# Designing a minibinder for a phage gp6-like connector protein

The target is the phage gp6-like head-tail connector protein from Lacticaseibacillus saniviri.

Target sequence: MHITHSGEDEYLQDLLDQAQKAVGEITGDTVEGETLPPEFQELIFERARYAYNDQLEFFNENFRDALLSRALQNYKPGGDTDE

Starting minibinder: MARRRLLRRSLREFRRIRGRRPPQVRPDPELDREEARVLRRIRRIFARIRRRGLLPEFRRRVREIREESGGSSRAFIEALTALVSVLERFLGVN

A model of the two together, with the target as the first chain:
């Protein structure tokens, strides 16, 4: 069995995909069209970097302000009745 | 199901940075609680903020507060809490 660049690329892409999902769940960012908001992309990269270095438990605290700021920019409770 | 794909140049860029060890900031459970409290207060006044046409101002102030906080989440949460208190008084909800 060979370990190749495509194998690492798949691993890195999985980290990025997981980061996009996890960050998006926190911030409410979505992909609209062909580009990501730069702040969303930065958070995706940082979460993936923390995961790659086995330090994911430190990500949310270090980026609390950025995550919360994005969440407040995207907050749309008009469809939710309460509260 | 269908995932949103990052550009392939983005993967190449990530490969260059992935091994740089990130700074460690320990979880702060008290700050978690403070954040939850201020978010509950925001949820309770948000419809009023929108109805008064204050939403663009609120969002601008949140961005300014983040910039002024210089990367300190505690400073950010404290300033956000102060902003919410001002809005509650202005909106007559305290």
């Amino acid at each position: 069995m060979h370990i190749t660049h495509s194998g690492e690329d798949e691993y890195l892409q999985d980290l990025l995909d997981q980061a996009q999902k996890a960050v998006g769940e926190i911030t409410g960012d979505t992909v609209e069209g062909e580009t990501l908001p730069p702040e969303f992309q930065e958070l995706i990269f940082e979460r993936a970097r923390y995961a790659y270095n086995d330090q994911l438990e430190f990500f949310n605290e270090n980026f609390r302000d950025a995550l919360l700021s994005r969440a407040l920019q995207n907050y749309k409770p008009g469809g939710d009745t309460d509260e | 199901m269908a995932r949103r794909r990052l550009l392939r140049r983005s993967l190449r860029e990530f490969r260059r940075i992935r091994g740089r060890r990130p700074p460690q900031v320990r979880p702060d459970p008290e700050l978690d609680r403070e954040e939850a409290r201020v978010l509950r207060r925001i949820r309770r006044i948000f419809a009023r903020i929108r109805r008064r046409g204050l939403l663009p101002e609120f969002r601008r102030r949140v961005r300014e507060i983040r910039e002024e906080s210089g990367g300190s989440s505690r400073a950010f949460i404290e300033a956000l809490t102060a902003l919410v208190s001002v809005l509650e008084r202005f909106l007559g909800v305290n």

All structures and binding effects here are computed predictions, not measurements.

## Leu11→Met

Problem: Relative to the starting binder, our first reference, would Leu11→Met be expected to raise or lower binding?

Solution: Neither; predicted binding stays about the same. In the binder's first helix, Leu11 rests against target Asp9 and Leu12. Methionine keeps Leu12 but trades Asp9 for Gln13 and Leu16, apparently an even exchange. Leucine stays.

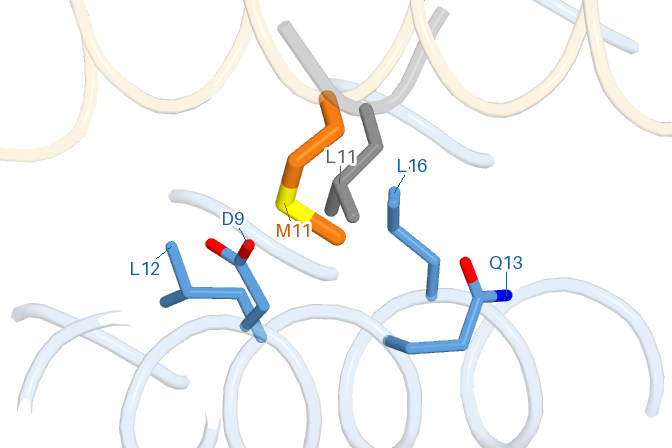
Leu11→Met near target Asp9, Leu12, Gln13 and Leu16, with the old side chain gray, the new one orange and target residues blue. The close-ups each come from a single predicted structure, whose polar contacts are dashed; the discussion ignores those that don't recur across predictions.

## Pro22→Ile

Problem: Is the Pro22→Ile candidate worth synthesizing for tighter binding?

Solution: Yes, it is predicted to bind better. Pro22, in the loop after the first helix, lies against target Tyr50, Asn53 and Gln55. Isoleucine also reaches Arg49, and the neighboring binder backbone gains hydrogen bonds to target Arg49 and Asn62. Replacing the rigid proline may let the loop settle closer. This becomes the reference.

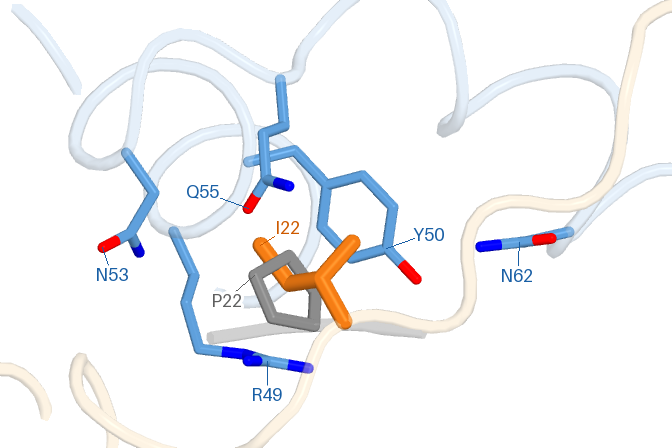
Pro22→Ile with target Arg49, Tyr50, Asn53, Gln55 and Asn62.

## Ser10→Leu/Ile17→Tyr/Phe76→Lys

Problem: Good or bad for binding: Ser10→Leu/Ile17→Tyr/Phe76→Lys?

Solution: Very bad, by prediction, with no reliable bound structure. In the reference, Ser10 and Ile17 touch target Phe45, while Phe76, in the fourth helix, covers target Asp65 and Leu68. A charge beside that leucine could be costly, but the three effects cannot be separated.

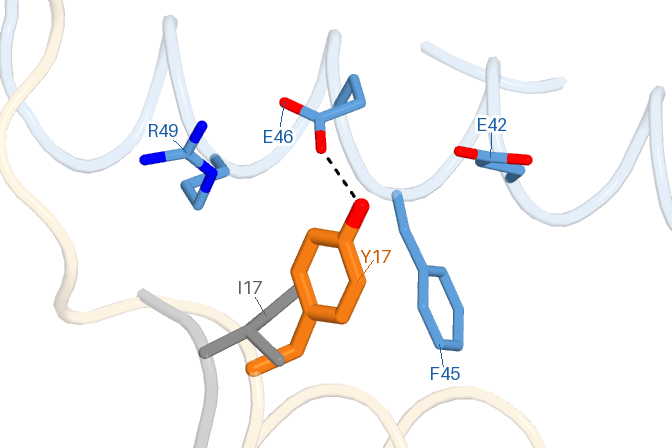
Ile17→Tyr with target Glu42, Phe45, Glu46 and Arg49.

## Ile22→Leu/Gln24→Leu/Ile77→Leu

Problem: Is Ile22→Leu/Gln24→Leu/Ile77→Leu predicted to raise or lower binding?

Solution: Raise it, most likely. Leu22 keeps target Arg49, Tyr50 and Asn53 but releases Gln55. Leu24 picks up Gln55 and retains glutamine's contact with Phe58, an aromatic ring that suits a nonpolar partner. In the fourth helix, Leu77 meets target Arg64, which isoleucine only grazed. Any of them could contribute, and all three enter the reference.

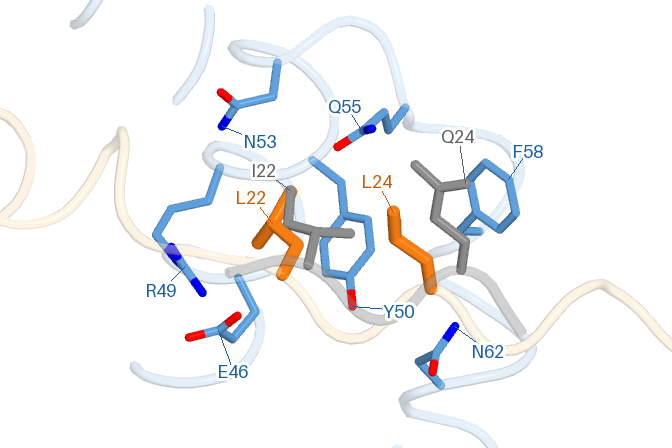
Ile22→Leu/Gln24→Leu with target Arg49, Tyr50, Asn53, Gln55 and Phe58.

## Ser10→Asp/Phe14→Leu/Leu31→Met/Phe76→Leu

Problem: Is Ser10→Asp/Phe14→Leu/Leu31→Met/Phe76→Leu worth making?

Solution: Probably not; modelled binding looks unchanged. Asp10 adds a hydrogen bond to target Gln41, and Leu14 covers the same nonpolar patch as phenylalanine, plus Phe45. Met31 loses a backbone hydrogen bond to target Arg64, while Leu76 shifts from Leu68 toward Arg64. Gains and losses may cancel, and the reference stands.

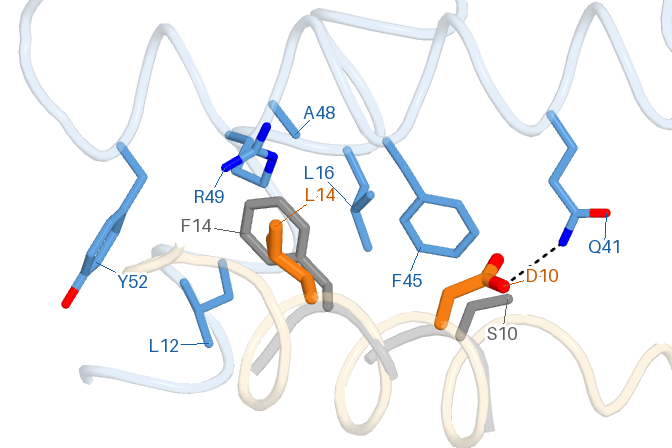
Phe14→Leu/Ser10→Asp with target Leu12, Leu16, Gln41, Phe45 and Ala48.

## Ile17→Leu

Problem: Does Ile17→Leu help or hurt binding?

Solution: Neither, according to the prediction. Leucine gives up isoleucine's packing against target Phe45 and Arg49 but preserves the backbone hydrogen bond to Arg49. That packing seems to contribute little. Isoleucine is retained.

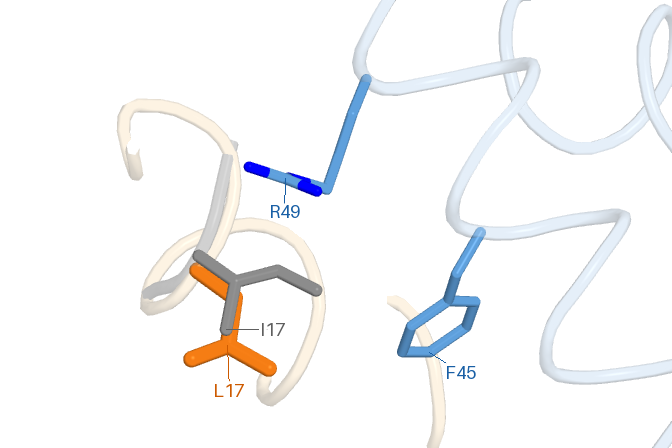
Ile17→Leu with target Phe45 and Arg49.

## Arg21→Leu/Leu24→Asn/Arg43→Asn

Problem: Which way would Arg21→Leu/Leu24→Asn/Arg43→Asn be expected to move binding?

Solution: Sharply down, most likely. Loop position 21 only brushes target Arg49 either way. Polar Asn24 keeps target Phe58 but loses Gln55, while Asn43, in the second helix, adds a hydrogen bond to Tyr75. A poorer nonpolar fit at 24 may contribute, though these modest changes hardly explain such a drop.

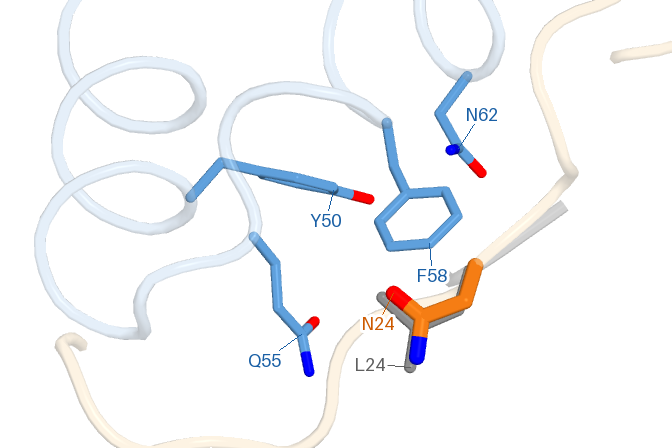
Leu24→Asn with target Tyr50, Gln55, Phe58 and Asn62.

## Arg18→Ile

Problem: Would Arg18→Ile be worth synthesizing?

Solution: Probably not; predicted binding barely moves. At the end of the first helix, Arg18 forms a salt bridge with target Glu8, touches Leu12 and Tyr52, and bonds through its backbone to Asn53. Isoleucine keeps only Tyr52, so the salt bridge appears dispensable, perhaps because water competes for those charges. The reference keeps arginine.

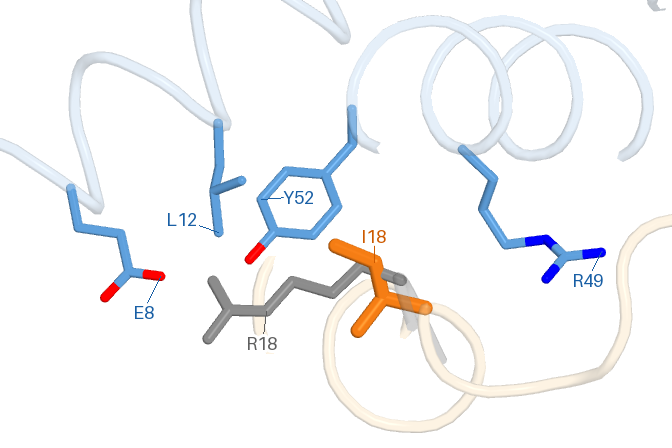
Arg18→Ile with target Glu8, Leu12, Arg49 and Tyr52.

## Glu35→Met/Arg48→Phe/Arg50→Glu

Problem: Good or bad for binding: Glu35→Met/Arg48→Phe/Arg50→Glu?

Solution: Very bad, in the model, which cannot place this candidate with confidence. All three positions are in the second helix. Both arginines had only marginal target contact, whereas Glu35 paired with target Arg64 and leaned on Leu68. Losing that charge pair is a plausible cause, though it is not tested alone.

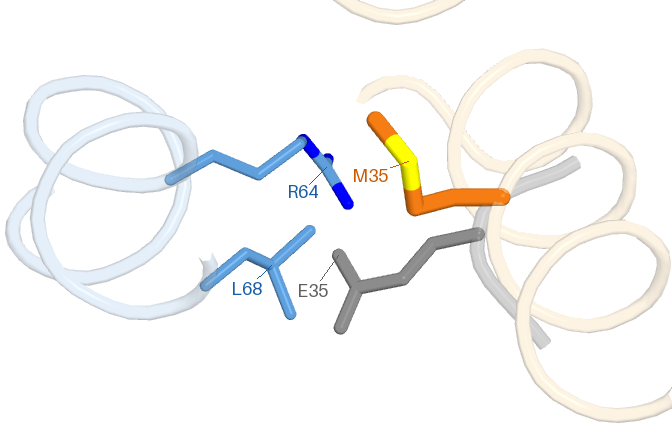
Glu35→Met with target Arg64 and Leu68, the variant overlaid on the earlier design's pose.

## Phe46→Leu

Problem: Would Phe46→Leu be expected to strengthen or weaken binding?

Solution: Neither; it likely stays about level. Both side chains reach from the second helix to target Tyr75 and Pro77, suggesting that nonpolar bulk suffices without an aromatic ring. Phenylalanine remains.

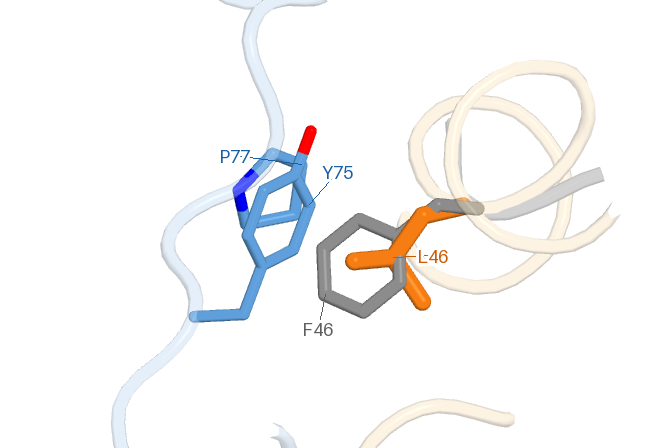
Phe46→Leu with target Tyr75 and Pro77.

## Arg18→Ala/Leu22→Val/Val62→Leu/Leu80→Met

Problem: Is Arg18→Ala/Leu22→Val/Val62→Leu/Leu80→Met worth making?

Solution: No, it is predicted to bind more weakly. Ala18 loses target Glu8 and Leu12, and the shorter Val22 trades Asn53 for Gln55 as the loop loses contacts with Asn62. Leu62, in the third helix, adds target Gln73, but Met80 scarcely reaches Leu72, where leucine sat snugly. Looser packing may be responsible, with no single culprit established.

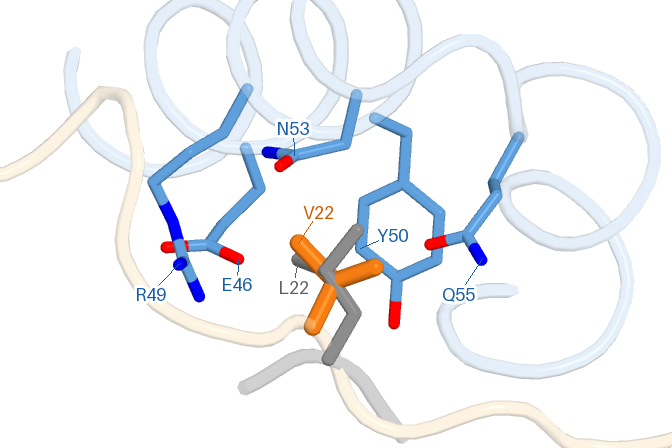
Leu22→Val with target Arg49, Tyr50, Asn53 and Gln55.

## Arg48→Lys/Arg63→His/Arg66→Gln

Problem: Is Arg48→Lys/Arg63→His/Arg66→Gln good or bad for binding?

Solution: Neither, as computed. Lys48 loses an already faint contact, and His63 largely withdraws from target Gln73. Also in the third helix, Gln66 exchanges a salt bridge with target Asp65 for a hydrogen bond to Ser69, so a neutral polar group seems adequate there. Nothing is carried forward.

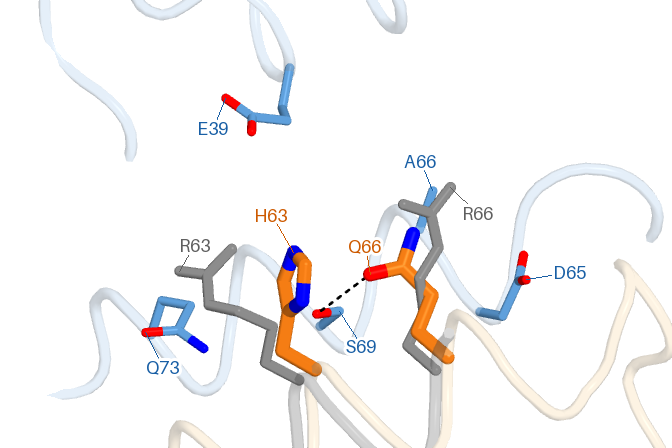
Arg66→Gln/Arg63→His with target Asp65, Ala66, Ser69 and Gln73.

## Leu11→Gln/Arg15→Ile/Arg50→Tyr/Phe76→Tyr

Problem: Should Leu11→Gln/Arg15→Ile/Arg50→Tyr/Phe76→Tyr raise or lower binding?

Solution: Lower it greatly, by prediction, and no dependable complex emerges. Arg50 was peripheral, but Arg15 formed salt bridges with target Glu8 and Asp9. Gln11 and Tyr76 also put polar groups where the reference touches target Leu12 and Leu68. Any of these changes might hurt.

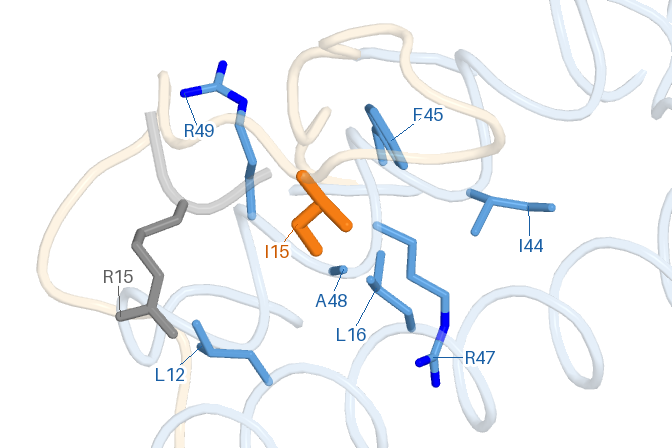
Arg15→Ile with target Leu12, Leu16, Phe45 and Arg49, the variant overlaid on the earlier design's pose.

## Arg18→Trp/Leu22→Met/Val25→Lys/Ser69→His

Problem: Does Arg18→Trp/Leu22→Met/Val25→Lys/Ser69→His merit synthesis?

Solution: Probably not; expected binding is about the same. Trp18 retains only target Leu12, while Met22 keeps leucine's partners and adds Gln55. Lys25 holds target Asn62 but drops Glu61, and His69 makes no lasting contact. New salt bridges from binder Arg20 to target Glu42 and Glu46 may offset the losses. The reference holds.

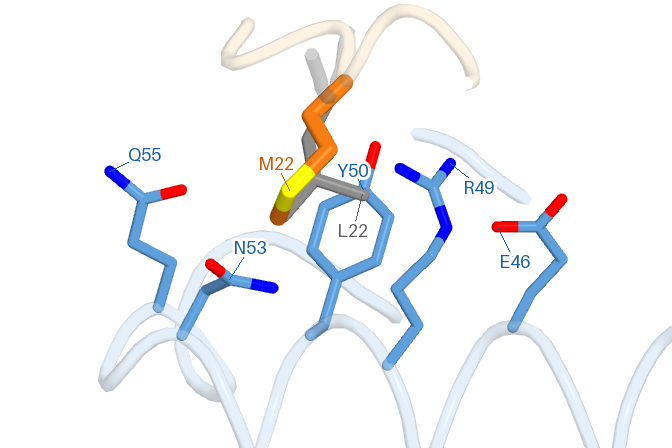
Leu22→Met with target Arg49, Tyr50, Asn53 and Gln55.

## Ile17→Ala/Val25→Ile/Arg50→Tyr/Arg66→Gln

Problem: Good or bad for binding: Ile17→Ala/Val25→Ile/Arg50→Tyr/Arg66→Gln?

Solution: Good, the prediction says. Ala17 sheds its packing but keeps the backbone bond to target Arg49, and Ile25 preserves valine's contacts with Glu61 and Asn62. Binder Tyr50 settles against target Pro77, which arginine merely skimmed; aromatic rings often pair well with proline. Gln66 again bonds to target Ser69. The credit cannot be divided, and all four join the reference.

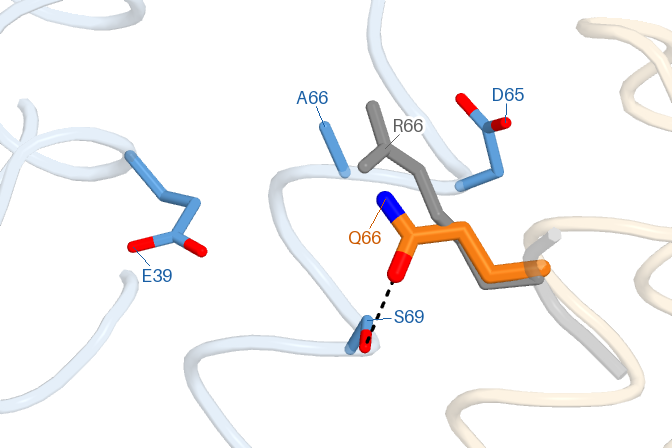
Arg66→Gln with target Asp65, Ala66 and Ser69.

## Leu11→Met/Phe14→Tyr/Arg18→Trp/Leu31→Tyr

Problem: Would Leu11→Met/Phe14→Tyr/Arg18→Trp/Leu31→Tyr be expected to raise or lower binding?

Solution: Lower it substantially, most likely. Tyr14 loses target Leu12, Leu16 and Ala48, keeping only Arg49. Met11 shifts toward target Tyr52, Trp18 loses nearly all contact, and Tyr31 meets Arg64. The loop also loses backbone bonds to target Arg49. Met11 and Trp18 were tolerated earlier, which casts suspicion, without proof, on Tyr14's hydroxyl in a nonpolar patch.

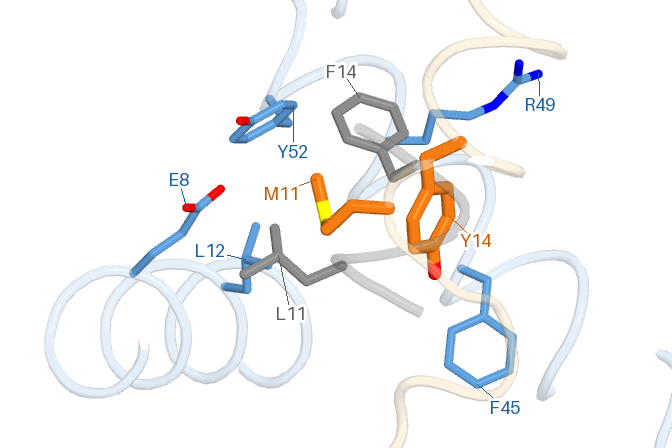
Phe14→Tyr/Leu11→Met with target Leu12, Phe45, Arg49 and Tyr52, the old binder overlaid on the new pose.

## Ala17→Glu/Leu24→Trp/Tyr50→Phe

Problem: Is Ala17→Glu/Leu24→Trp/Tyr50→Phe worth synthesizing?

Solution: No, its predicted binding is far weaker. Glu17 keeps the backbone bond to target Arg49, and Phe50 still meets Pro77. Bulky Trp24 keeps target Phe58 but loses Gln55, and binder Arg20 and Arg21 lose their backbone bonds to Arg49. The larger ring or the new charge may displace the loop.

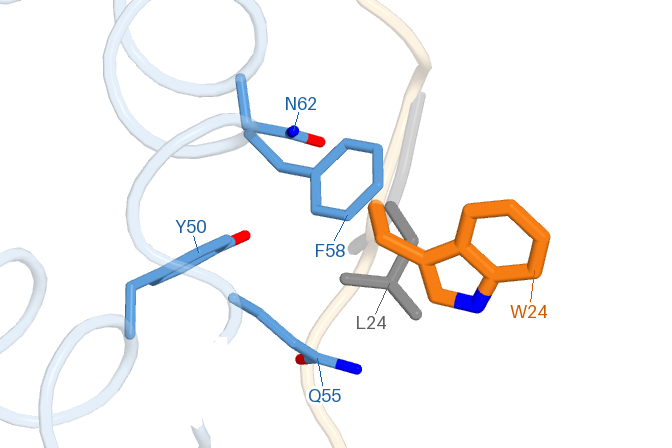
Leu24→Trp with target Tyr50, Gln55, Phe58 and Asn62.

## Arg5→His/Phe14→Leu/Asp32→Tyr/Phe76→Tyr

Problem: Does Arg5→His/Phe14→Leu/Asp32→Tyr/Phe76→Tyr help or hurt binding?

Solution: It is predicted to hurt badly, leaving the bound arrangement uncertain. Arg5 hardly touched the target, and Leu14 was tolerated before. Likelier causes are the removal of Asp32's salt bridge to target Arg64 and the added hydroxyl at 76, near target Leu68. Neither is isolated.

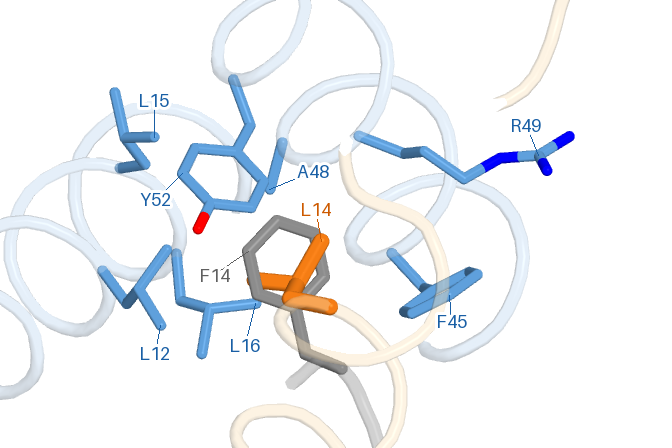
Phe14→Leu with target Leu12, Leu16, Phe45, Ala48 and Arg49.

## What this target wants from a binder

The best design carries Ile17→Ala/Pro22→Leu/Gln24→Leu/Val25→Ile/Arg50→Tyr/Arg66→Gln/Ile77→Leu. It is predicted to bind far better than the start, with a confidently modelled interface.

Final sequence: MARRRLLRRSLREFRRARGRRLPLIRPDPELDREEARVLRRIRRIFARIYRRGLLPEFRRRVREIQEESGGSSRAFLEALTALVSVLERFLGVN

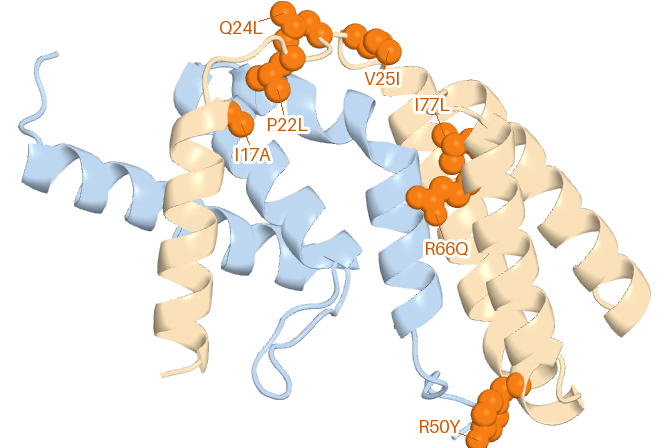
The final complex, with the target pale blue, the binder pale orange and side chains that differ from the start as orange spheres.

The predictions favor a binder loop that lies close against the target, with backbone hydrogen bonds to target Arg49, Tyr50 and Asn62. Binder positions 22, 24 and 25 suit medium-sized aliphatic side chains. Replacing Pro22 with isoleucine is the only gain traced to one substitution.

On the helices, the models favor nonpolar residues at binder positions 11 and 14 against target Leu12, at 76 against Leu68 and at 80 against Leu72. A nonpolar residue at 46 and tyrosine at 50 cover target Pro77. Positions 17, 18 and 66 are more forgiving.

The predictions also favor keeping binder Arg15 opposite target Glu8 and Asp9, and binder Asp32 and Glu35 opposite target Arg64. They argue against tyrosine at 14, tyrosine or lysine at 76, and asparagine or tryptophan at 24. All these cautions come from combined substitutions, so each remains an inference.